Changing a nanobody against a MarR family regulator

The target is a MarR family winged helix-turn-helix transcriptional regulator from Actinomycetes, possibly a single domain of the protein.

Target sequence: MDTDQASFTEPEGSDPSKAPGTEMHRKTFHLMRRVLQEHGAHWQTRLPQLTKPQYAALRAIRERPGIEQSAVATVAGIDKATLALVLLRLEQRGLITRAVDPLDRRRRLVHLTDDGDREVRNTFPAAAEVDAFLLDRLTPREGQQLLDLLTKLSAGQ

Starting nanobody: QVQLQESGGGLVQAGGSLRLSCAASGGTFEIILMAWFRQAPGKAREFAAGIQWYGKNTDYEDSVKGRFTISRDNAKNTMYLQMNSLKPEDTAVYYCAAVTGYKAGDYSSEEAYDYWGKGTQVTVSS

A model of the two together, with the target as the first chain:
């Protein structure tokens, strides 16, 4: 008999202000924040030399060589201010190059260097294991359902 | 490009056992999920078992659950399917399949998989 998890199911209070819809809104995003915090802590332990935004950017550039700089933010799922710092650091480390688009001088195109490609390939197993640390709590079907639901939420439709 | 090669198929008596192997080569570092599908004569190809390449989770179609065991050896880039208590209805061509990178969708469906082997025949006689 597993008795450890029963302590999480405290009785609902009699307070009328705790209507189910209000609690679901608070609980859903609270849990998302907790999951992301745990993921970040595990990431820092396993991959201290590369931040999550840096890795996301390298992955995006690897998938789309010559991607326009501003599009990296969207593909990598990071905000534009964070992207600017990430790309500067990655360039300083010799992991990417940036070149002016000859067809539109306002655009910068981004490519991985050989070192950048190597960094992604060497980092992938540990990054995948960090994801698995959390995703192993779900069945494969539940993981797919979660991905589908998050995709729906992120589409803004 | 990931290349997948199955082996270990053959003829076996009902109640017997076989172990299939699927060796992956090429750009294998991005594999996140591998699976076995099977196609019986005259039938659609169906999911049999799947395994996360990083992590602990496996999944099985109901008809093979308890009889088949999927496993992996990441150092050898190889997935295995141990098939015990084989029945004539397990007769099929067994295919290895793999997913690289994240992909939304139902991984019990063929459309979720990017790479496929050529298949290995398993025949279970009465």
């Amino acid at each position: 008999m597993d008795t450890d998890q029963a302590s999480f199911t405290e009785p609902e209070g009699s307070d009328p202000s705790k209507a189910p819809g209000t609690e679901m809104h608070r609980k859903t995003f609270h849990l998302m924040r907790r999951v992301l915090q745990e993921h970040g802590a595990h990431w820092q332990t396993r991959l201290p030399q590369l931040t999550k935004p840096q890795y996301a950017a390298l992955r995006a550039i690897r998938e789309r060589p010559g991607i326009e700089q501003s599009a990296v933010a969207t593909v990598a799922g990071i905000d534009k201010a964070t992207l600017a710092l990430v790309l500067l650091r990655l360039e300083q480390r010799g992991l990417i190059t940036r070149a002016v688009d000859p067809l539109d001088r306002r655009r910068r195109l981004v490519h991985l260097t050989d070192d950048g490609d190597r960094e992604v390939r060497n980092t992938f197993p540990a990054a995948a294991e960090v994801d698995a640390f959390l995703l192993d709590r779900l069945t494969p079907r539940e993981g797919q359902q979660l991905l589908d639901l998050l995709t729906k939420l992120s589409a803004g439709q | 490009q990931v290349q997948l090669q199955e082996s270990g198929g053959g003829l076996v008596q009902a109640g017997g056992s076989l172990r299939l192997s699927c060796a992956a080569s090429g750009g294998t570092f991005e594999i996140i999920l591998m699976a076995w599908f099977r196609q019986a004569p005259g039938k659609a190809r169906e999911f049999a078992a799947g395994i996360q390449w990083y992590g602990k989770n496996t999944d099985y179609e109901d008809s093979v659950k308890g009889r088949f065991t999927i496993s992996r050896d990441n150092a050898k880039n190889t997935m295995y399917l141990q098939m015990n208590s084989l029945k004539p209805e397990d007769t099929a061509v067994y295919y290895c399949a793999a997913v690289t990178g994240y992909k939304a969708g139902d991984y019990s469906s063929e459309e979720a998989y990017d790479y496929w082997g050529k298949g290995t025949q398993v025949t279970v006689s009465s």

The site is mostly helical, comprising target Arg59 and Arg62 and a stretch from Arg121 to Leu147. Both chains are numbered sequentially, without an antibody numbering scheme. Nothing here is measured in the laboratory: every structure and outcome is a computed prediction.

At the outset, the nanobody's CDR1 loop lies against target Arg62, Arg121 and Phe124, CDR2 reaches from Phe124 to Pro140, and CDR3 meets Gln144. Each mutant is compared with the parent sequence, meaning the best design up to that point. All changes are in the nanobody.

1. With T58A in CDR2 and Y107W in CDR3, the mutant is predicted to bind more tightly. Thr58 only grazes target Pro140, and Ala58 makes no lasting contact. Tyr107 rests against target Gln144, whereas Trp107 lies on Pro140. A broad indole ring suits the nonpolar face of a proline, which may explain the gain, although neither change is tested alone. Both enter the parent sequence.

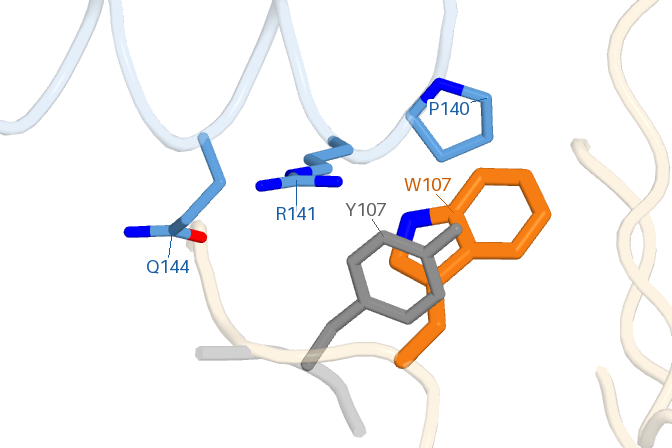
Y107W beside target Pro140, Arg141 and Gln144, with the old side chain gray, the new one orange and target residues blue. Here and below, any dashes link polar atoms that lie close in one sampled model; the text follows the consensus of the predictions, so the two can differ.

2. N57R in CDR2 with K103R in CDR3 ranks far lower. In the parent, Asn57 hydrogen bonds to the backbone of target Leu138 and touches Pro140, while Lys103 has no regular contact. The mutant cannot be placed reliably on the target, so its contacts offer no explanation. The parent is kept.

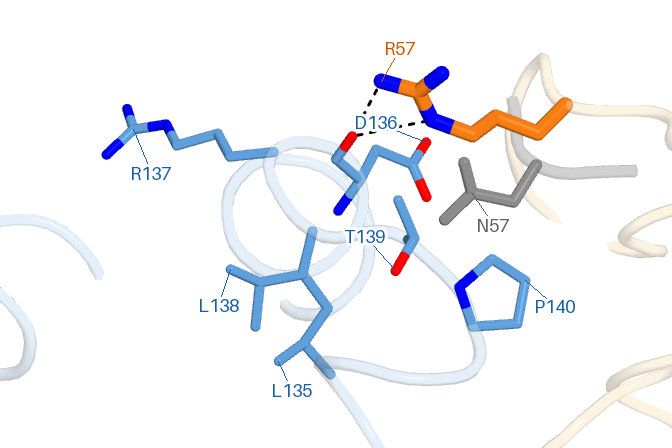
N57R near target Leu135, Asp136, Leu138 and Pro140.

3. The predicted effect of N57M and D59L, both in CDR2, is strongly negative. Methionine cannot reproduce the side-chain hydrogen bonding of Asn57, and leucine removes a charge at the edge of target Pro140. Losing these polar groups may matter, but no dependable pose emerges to show it.

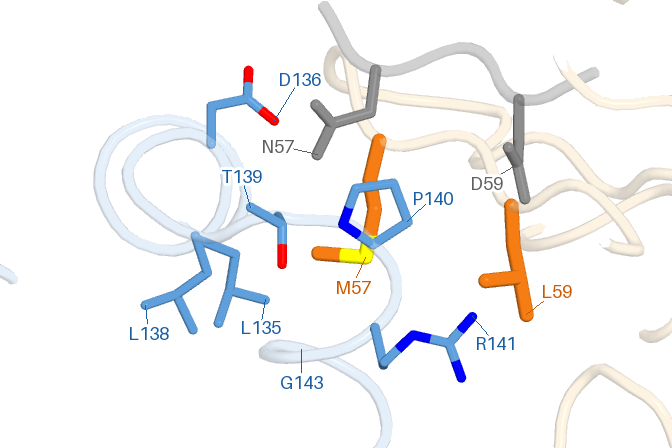
N57M and D59L near target Asp136, Leu138 and Pro140.

4. Combining Y54R in CDR2 with G101V in CDR3 is predicted to diminish binding greatly. Tyr54 covers target Phe124, Pro125 and Ala128, a nonpolar patch well suited to an aromatic ring, and Gly101 just reaches target Arg59. Either the new charge or the added bulk could be responsible, since the mutant's placement is uncertain.

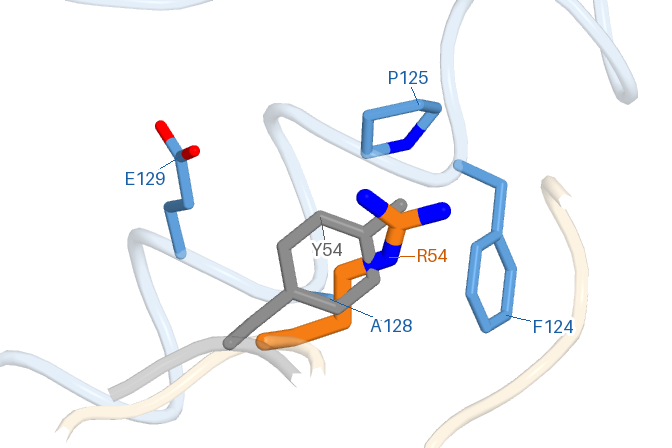
Y54R laid onto the parent's pose, with target Phe124, Pro125, Ala128 and Glu129.

5. I32V in CDR1 and G55V in CDR2 give a mutant predicted to bind much more weakly, with no well-defined complex. Ile32 sits against target Phe124, and valine is one carbon smaller. Gly55 skims target Ala132 and Asp136, where a branched side chain might crowd the helix or strain the nanobody's loop.

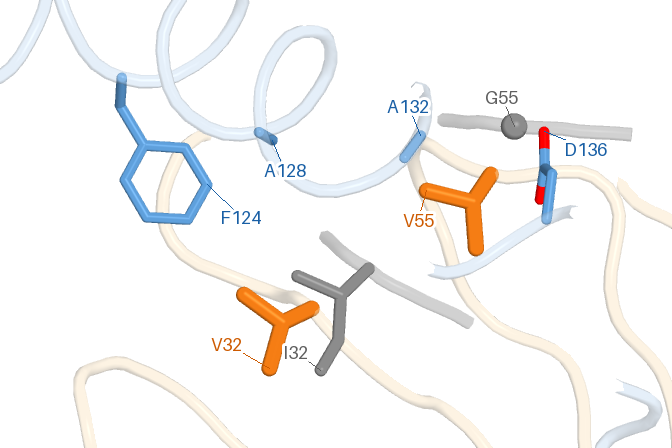
G55V and I32V near target Phe124, Ala128, Ala132 and Asp136.

6. N57R, now paired with Y102D in CDR3, is predicted to boost binding. Arg57 gives up the contacts of Asn57 with target Leu138 and Pro140. It instead lies along Leu135 and Asp136, forms a salt bridge with Asp136 and hydrogen bonds to the Thr139 backbone. Tyr102 leans on target Arg59 and Phe124, while Asp102 only brushes Arg59. Both new charges complement their target neighbors, a plausible source of the gain. Since N57R also appears in mutant 2, its result evidently depends on the accompanying change. This pair is carried forward.

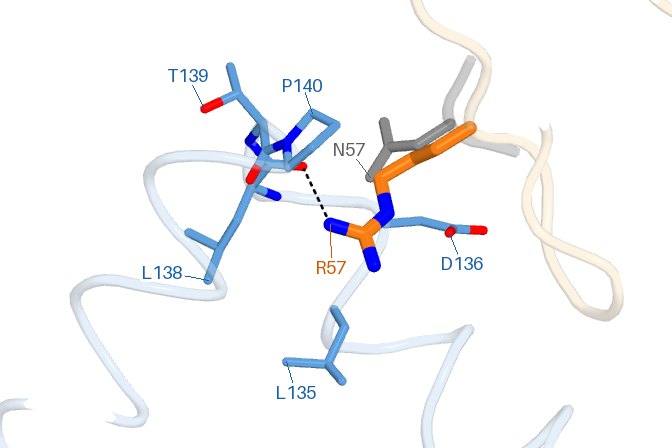
N57R with target Leu135, Asp136, Thr139 and Pro140.

7. The mutant carrying R57Q and G101P ranks far lower than the new parent. Gln57 hydrogen bonds to the backbone of target Asp136 and Leu138 and touches Pro140, but cannot form a salt bridge. Pro101 presses on target Phe124, which glycine scarcely reaches, and nanobody Gly105 loses its backbone hydrogen bond to target Gln144. The lost charge or a stiffened CDR3 may outweigh the new contacts.

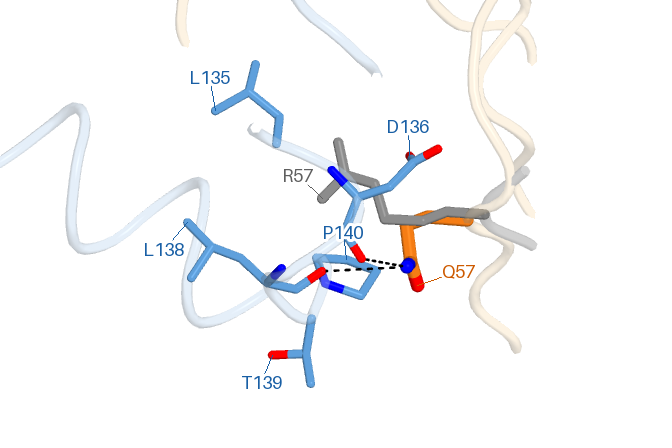
R57Q with target Asp136, Leu138 and Pro140.

8. For Q52A in CDR2 and A112S in CDR3, the predicted effect is positive. Gln52 has marginal contact with target Ala132 and Asp136, Ala52 has none that persists, and position 112 stays out of the interface either way. Elsewhere, nanobody Asp102 gains a salt bridge with target Arg59. The benefit may therefore be indirect, through the way the loops settle. Both changes join the parent sequence.

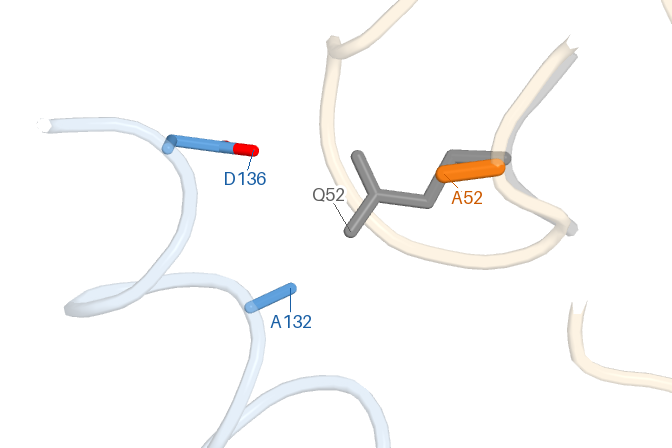
Q52A near target Ala132 and Asp136.

9. F29W in CDR1 together with G55N is predicted to bind much more weakly. Phe29 nestles among target Arg62, Arg121 and Phe124, where tryptophan would need more room. Asparagine adds a side chain where Gly55 passes target Glu129, Ala132 and Asp136. Crowding is possible at either place, but the modelled complex is too uncertain to say.

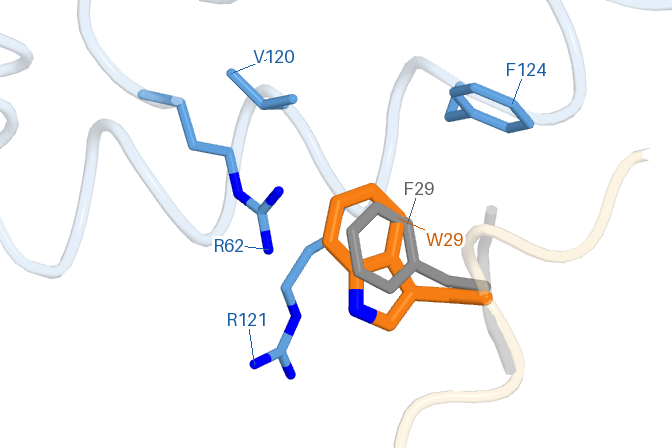
F29W among target Arg62, Arg121 and Phe124.

10. Introducing I32W and R57Y is predicted to diminish binding sharply. In the parent, Ile32 contacts target Phe124, and Arg57 lies along Leu135 and the acidic Asp136. The mutant puts bulky rings at both positions and removes a positive charge. It finds no convincing pose, leaving the two effects unresolved.

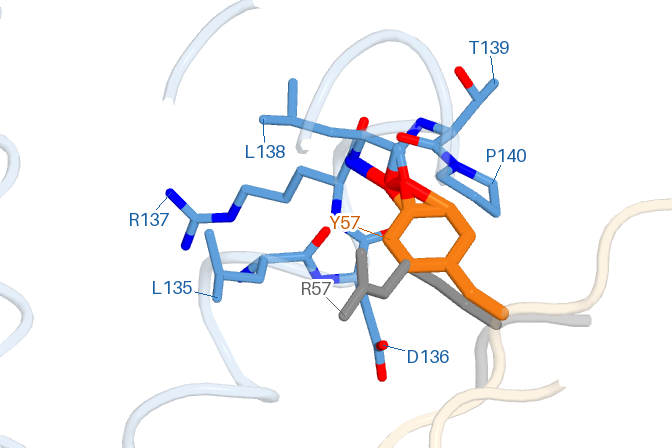
R57Y near target Leu135, Asp136 and Pro140.

11. G55L with D59I ranks far lower and has no reliable placement. Nanobody Asp59 rests on target Pro140 in the parent, and as in mutant 3, a hydrophobic replacement brings no rescue. A third kind of side chain at position 55 accompanies a large loss, suggesting that glycine's small size or backbone freedom matters beside target Ala132.

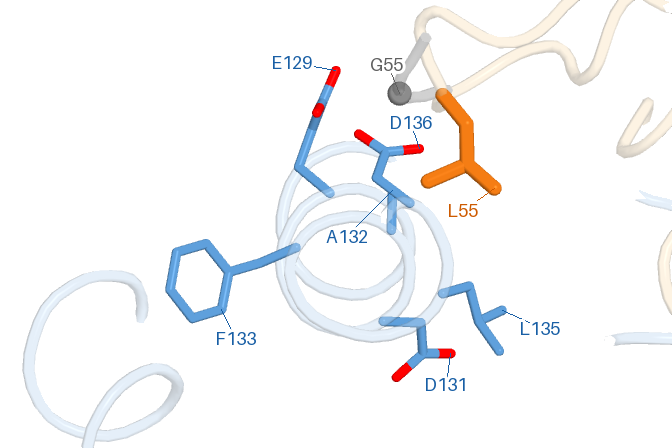
G55L laid onto the parent's pose, with target Glu129, Ala132 and Asp136.

12. The predicted effect of D59Q and W107L is strongly negative. Both new residues still lie on target Pro140, although nanobody Arg57 loses its contact with target Asp136. Leucine offers less flat surface than tryptophan, and glutamine lacks aspartate's charge, but the largely preserved contacts do not readily explain so large a drop.

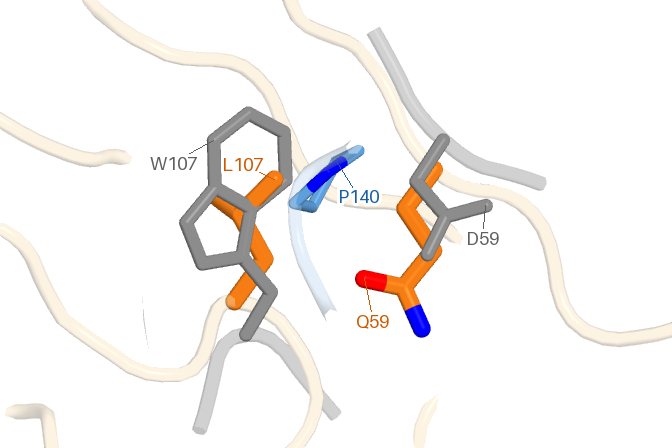
W107L and D59Q beside target Pro140.

13. G55N with the CDR3 change A104S is predicted to bind far more weakly, and no clear pose is found. Ala104 lightly touches target Gln144 and Leu147, and serine adds only a hydroxyl. G55N, shared with mutant 9, is the likelier cause, though it is not isolated.

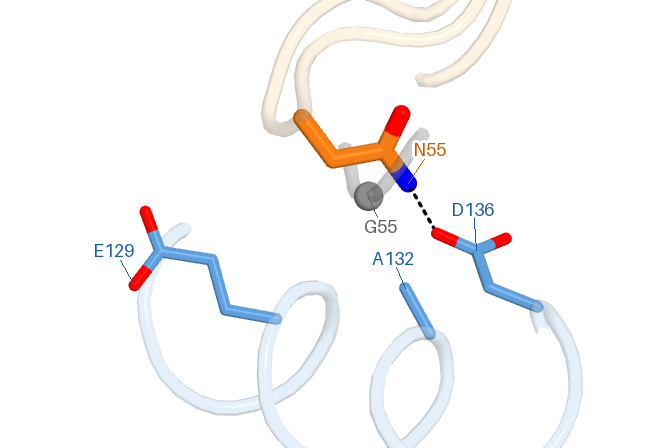
G55N near target Glu129, Ala132 and Asp136.

14. Y54R paired with D102N ranks lower. Arg54 keeps tyrosine's contacts with target Pro125, Ala128 and Glu129 but misses Phe124. Neutral Asn102 loses the salt bridge and merely skirts target Arg59 and Glu63, while nanobody Phe29 slips off target Arg62. Both mutants containing Y54R fall below their parents, consistent with a preference for an aromatic ring on this patch.

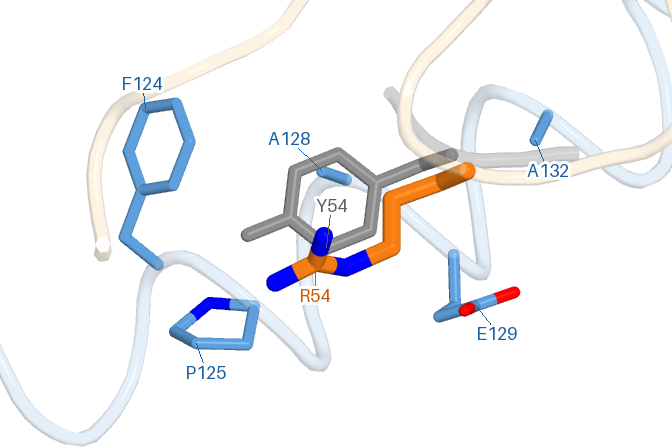
Y54R with target Phe124, Pro125, Ala128 and Glu129.

15. Two CDR1 changes, F29M and I32P, are predicted to diminish binding. Phe29 contacts target Arg62, Arg121 and Phe124, and Ile32 also contacts Phe124, whereas Met29 and Pro32 only graze that ring. Thinner cover over Phe124 is a plausible cause, and proline may also reshape the loop.

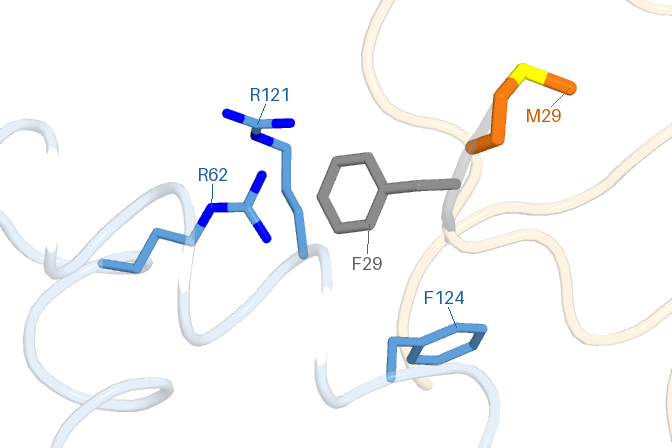
F29M near target Arg62, Arg121 and Phe124.

16. With G55L and A104Y, the mutant is predicted to bind much more weakly. Both changes add bulk where the parent has only light contact, at target Glu129, Ala132 and Asp136 for Gly55 and at Gln144 and Leu147 for Ala104. As with every other replacement of Gly55, no trustworthy complex results, so tyrosine's own effect is unknown.

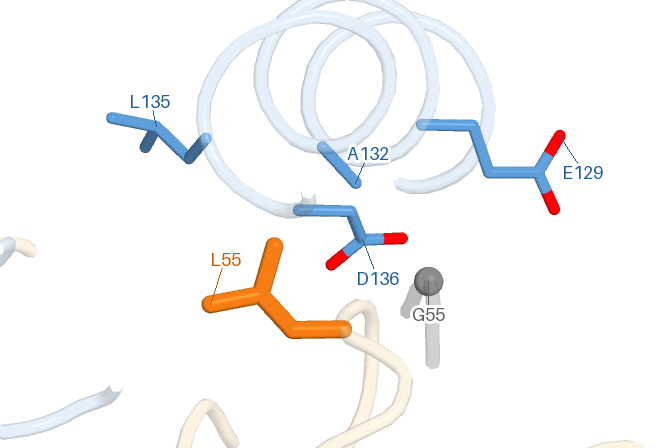
G55L near target Glu129, Ala132, Leu135 and Asp136.

17. I32Y with K56N in CDR2 ranks far lower, without a settled pose. Lys56 lies against target Asp136 and hydrogen bonds to it through the backbone. Asparagine could in principle keep that bond, but it loses the complementary charge. Tyrosine may also fit less well than Ile32 beside target Phe124.

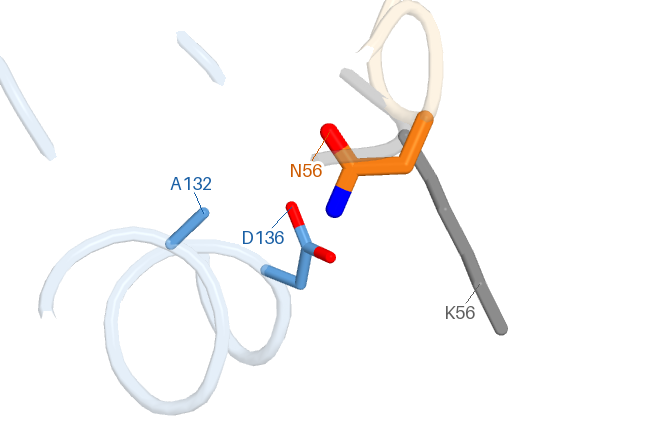
K56N laid onto the parent's pose, with target Ala132 and Asp136.

18. F29S with D102G leaves predicted binding about the same. Ser29 only brushes target Arg62, Arg121 and Phe124, and Gly102 gives up the salt bridge to target Arg59. The contacts do not explain this tolerance, but it cautions against treating Phe29 or Asp102 as essential, or blaming their loss alone for mutants 14 and 15. The parent is retained.

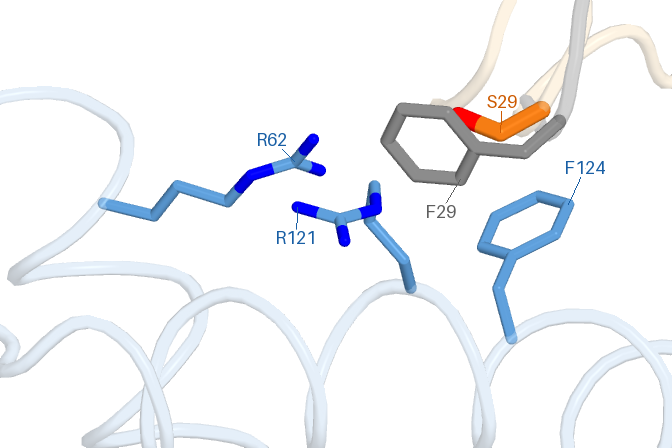
F29S near target Arg62, Arg121 and Phe124.

The best design is mutant 8, which carries Q52A, N57R, T58A, Y102D, Y107W and A112S. It ranks far higher than the starting nanobody, and its interface is predicted with confidence.

Final nanobody: QVQLQESGGGLVQAGGSLRLSCAASGGTFEIILMAWFRQAPGKAREFAAGIAWYGKRADYEDSVKGRFTISRDNAKNTMYLQMNSLKPEDTAVYYCAAVTGDKAGDWSSEESYDYWGKGTQVTVSS

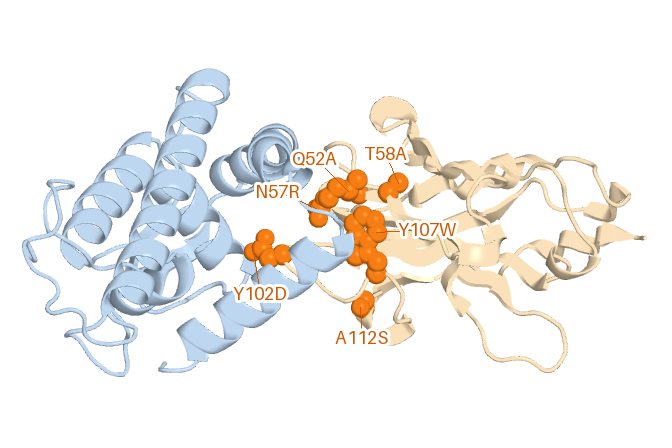
The whole final complex, with the target pale blue, the nanobody pale orange and side chains that differ from the start as orange spheres.

For this target, the predictions favor nonpolar cover over two areas. Nanobody Ile32 and the aromatic Tyr54 lie on the patch around target Phe124, joined by Phe29, while the broad ring of Trp107 meets target Pro140 alongside nanobody Asp59.

Complementary charges surround these contacts. Nanobody Glu30 and Asp102 form salt bridges with target Arg62 and Arg59, respectively. Lys56 and Arg57 lie against target Asp136, although the Arg57 salt bridge is not evident in the final model. Backbone hydrogen bonds link nanobody Lys56 to target Asp136 and nanobody Asp106 to target Gln144.

The predictions argue most consistently against a side chain at nanobody position 55, whether valine, leucine or asparagine. They also favor keeping Ile32, Tyr54, Asp59 and the positive charges at 56 and 57, while Phe29 and Asp102 appear more replaceable. Because every mutant carries two changes, each preference remains an inference from paired results.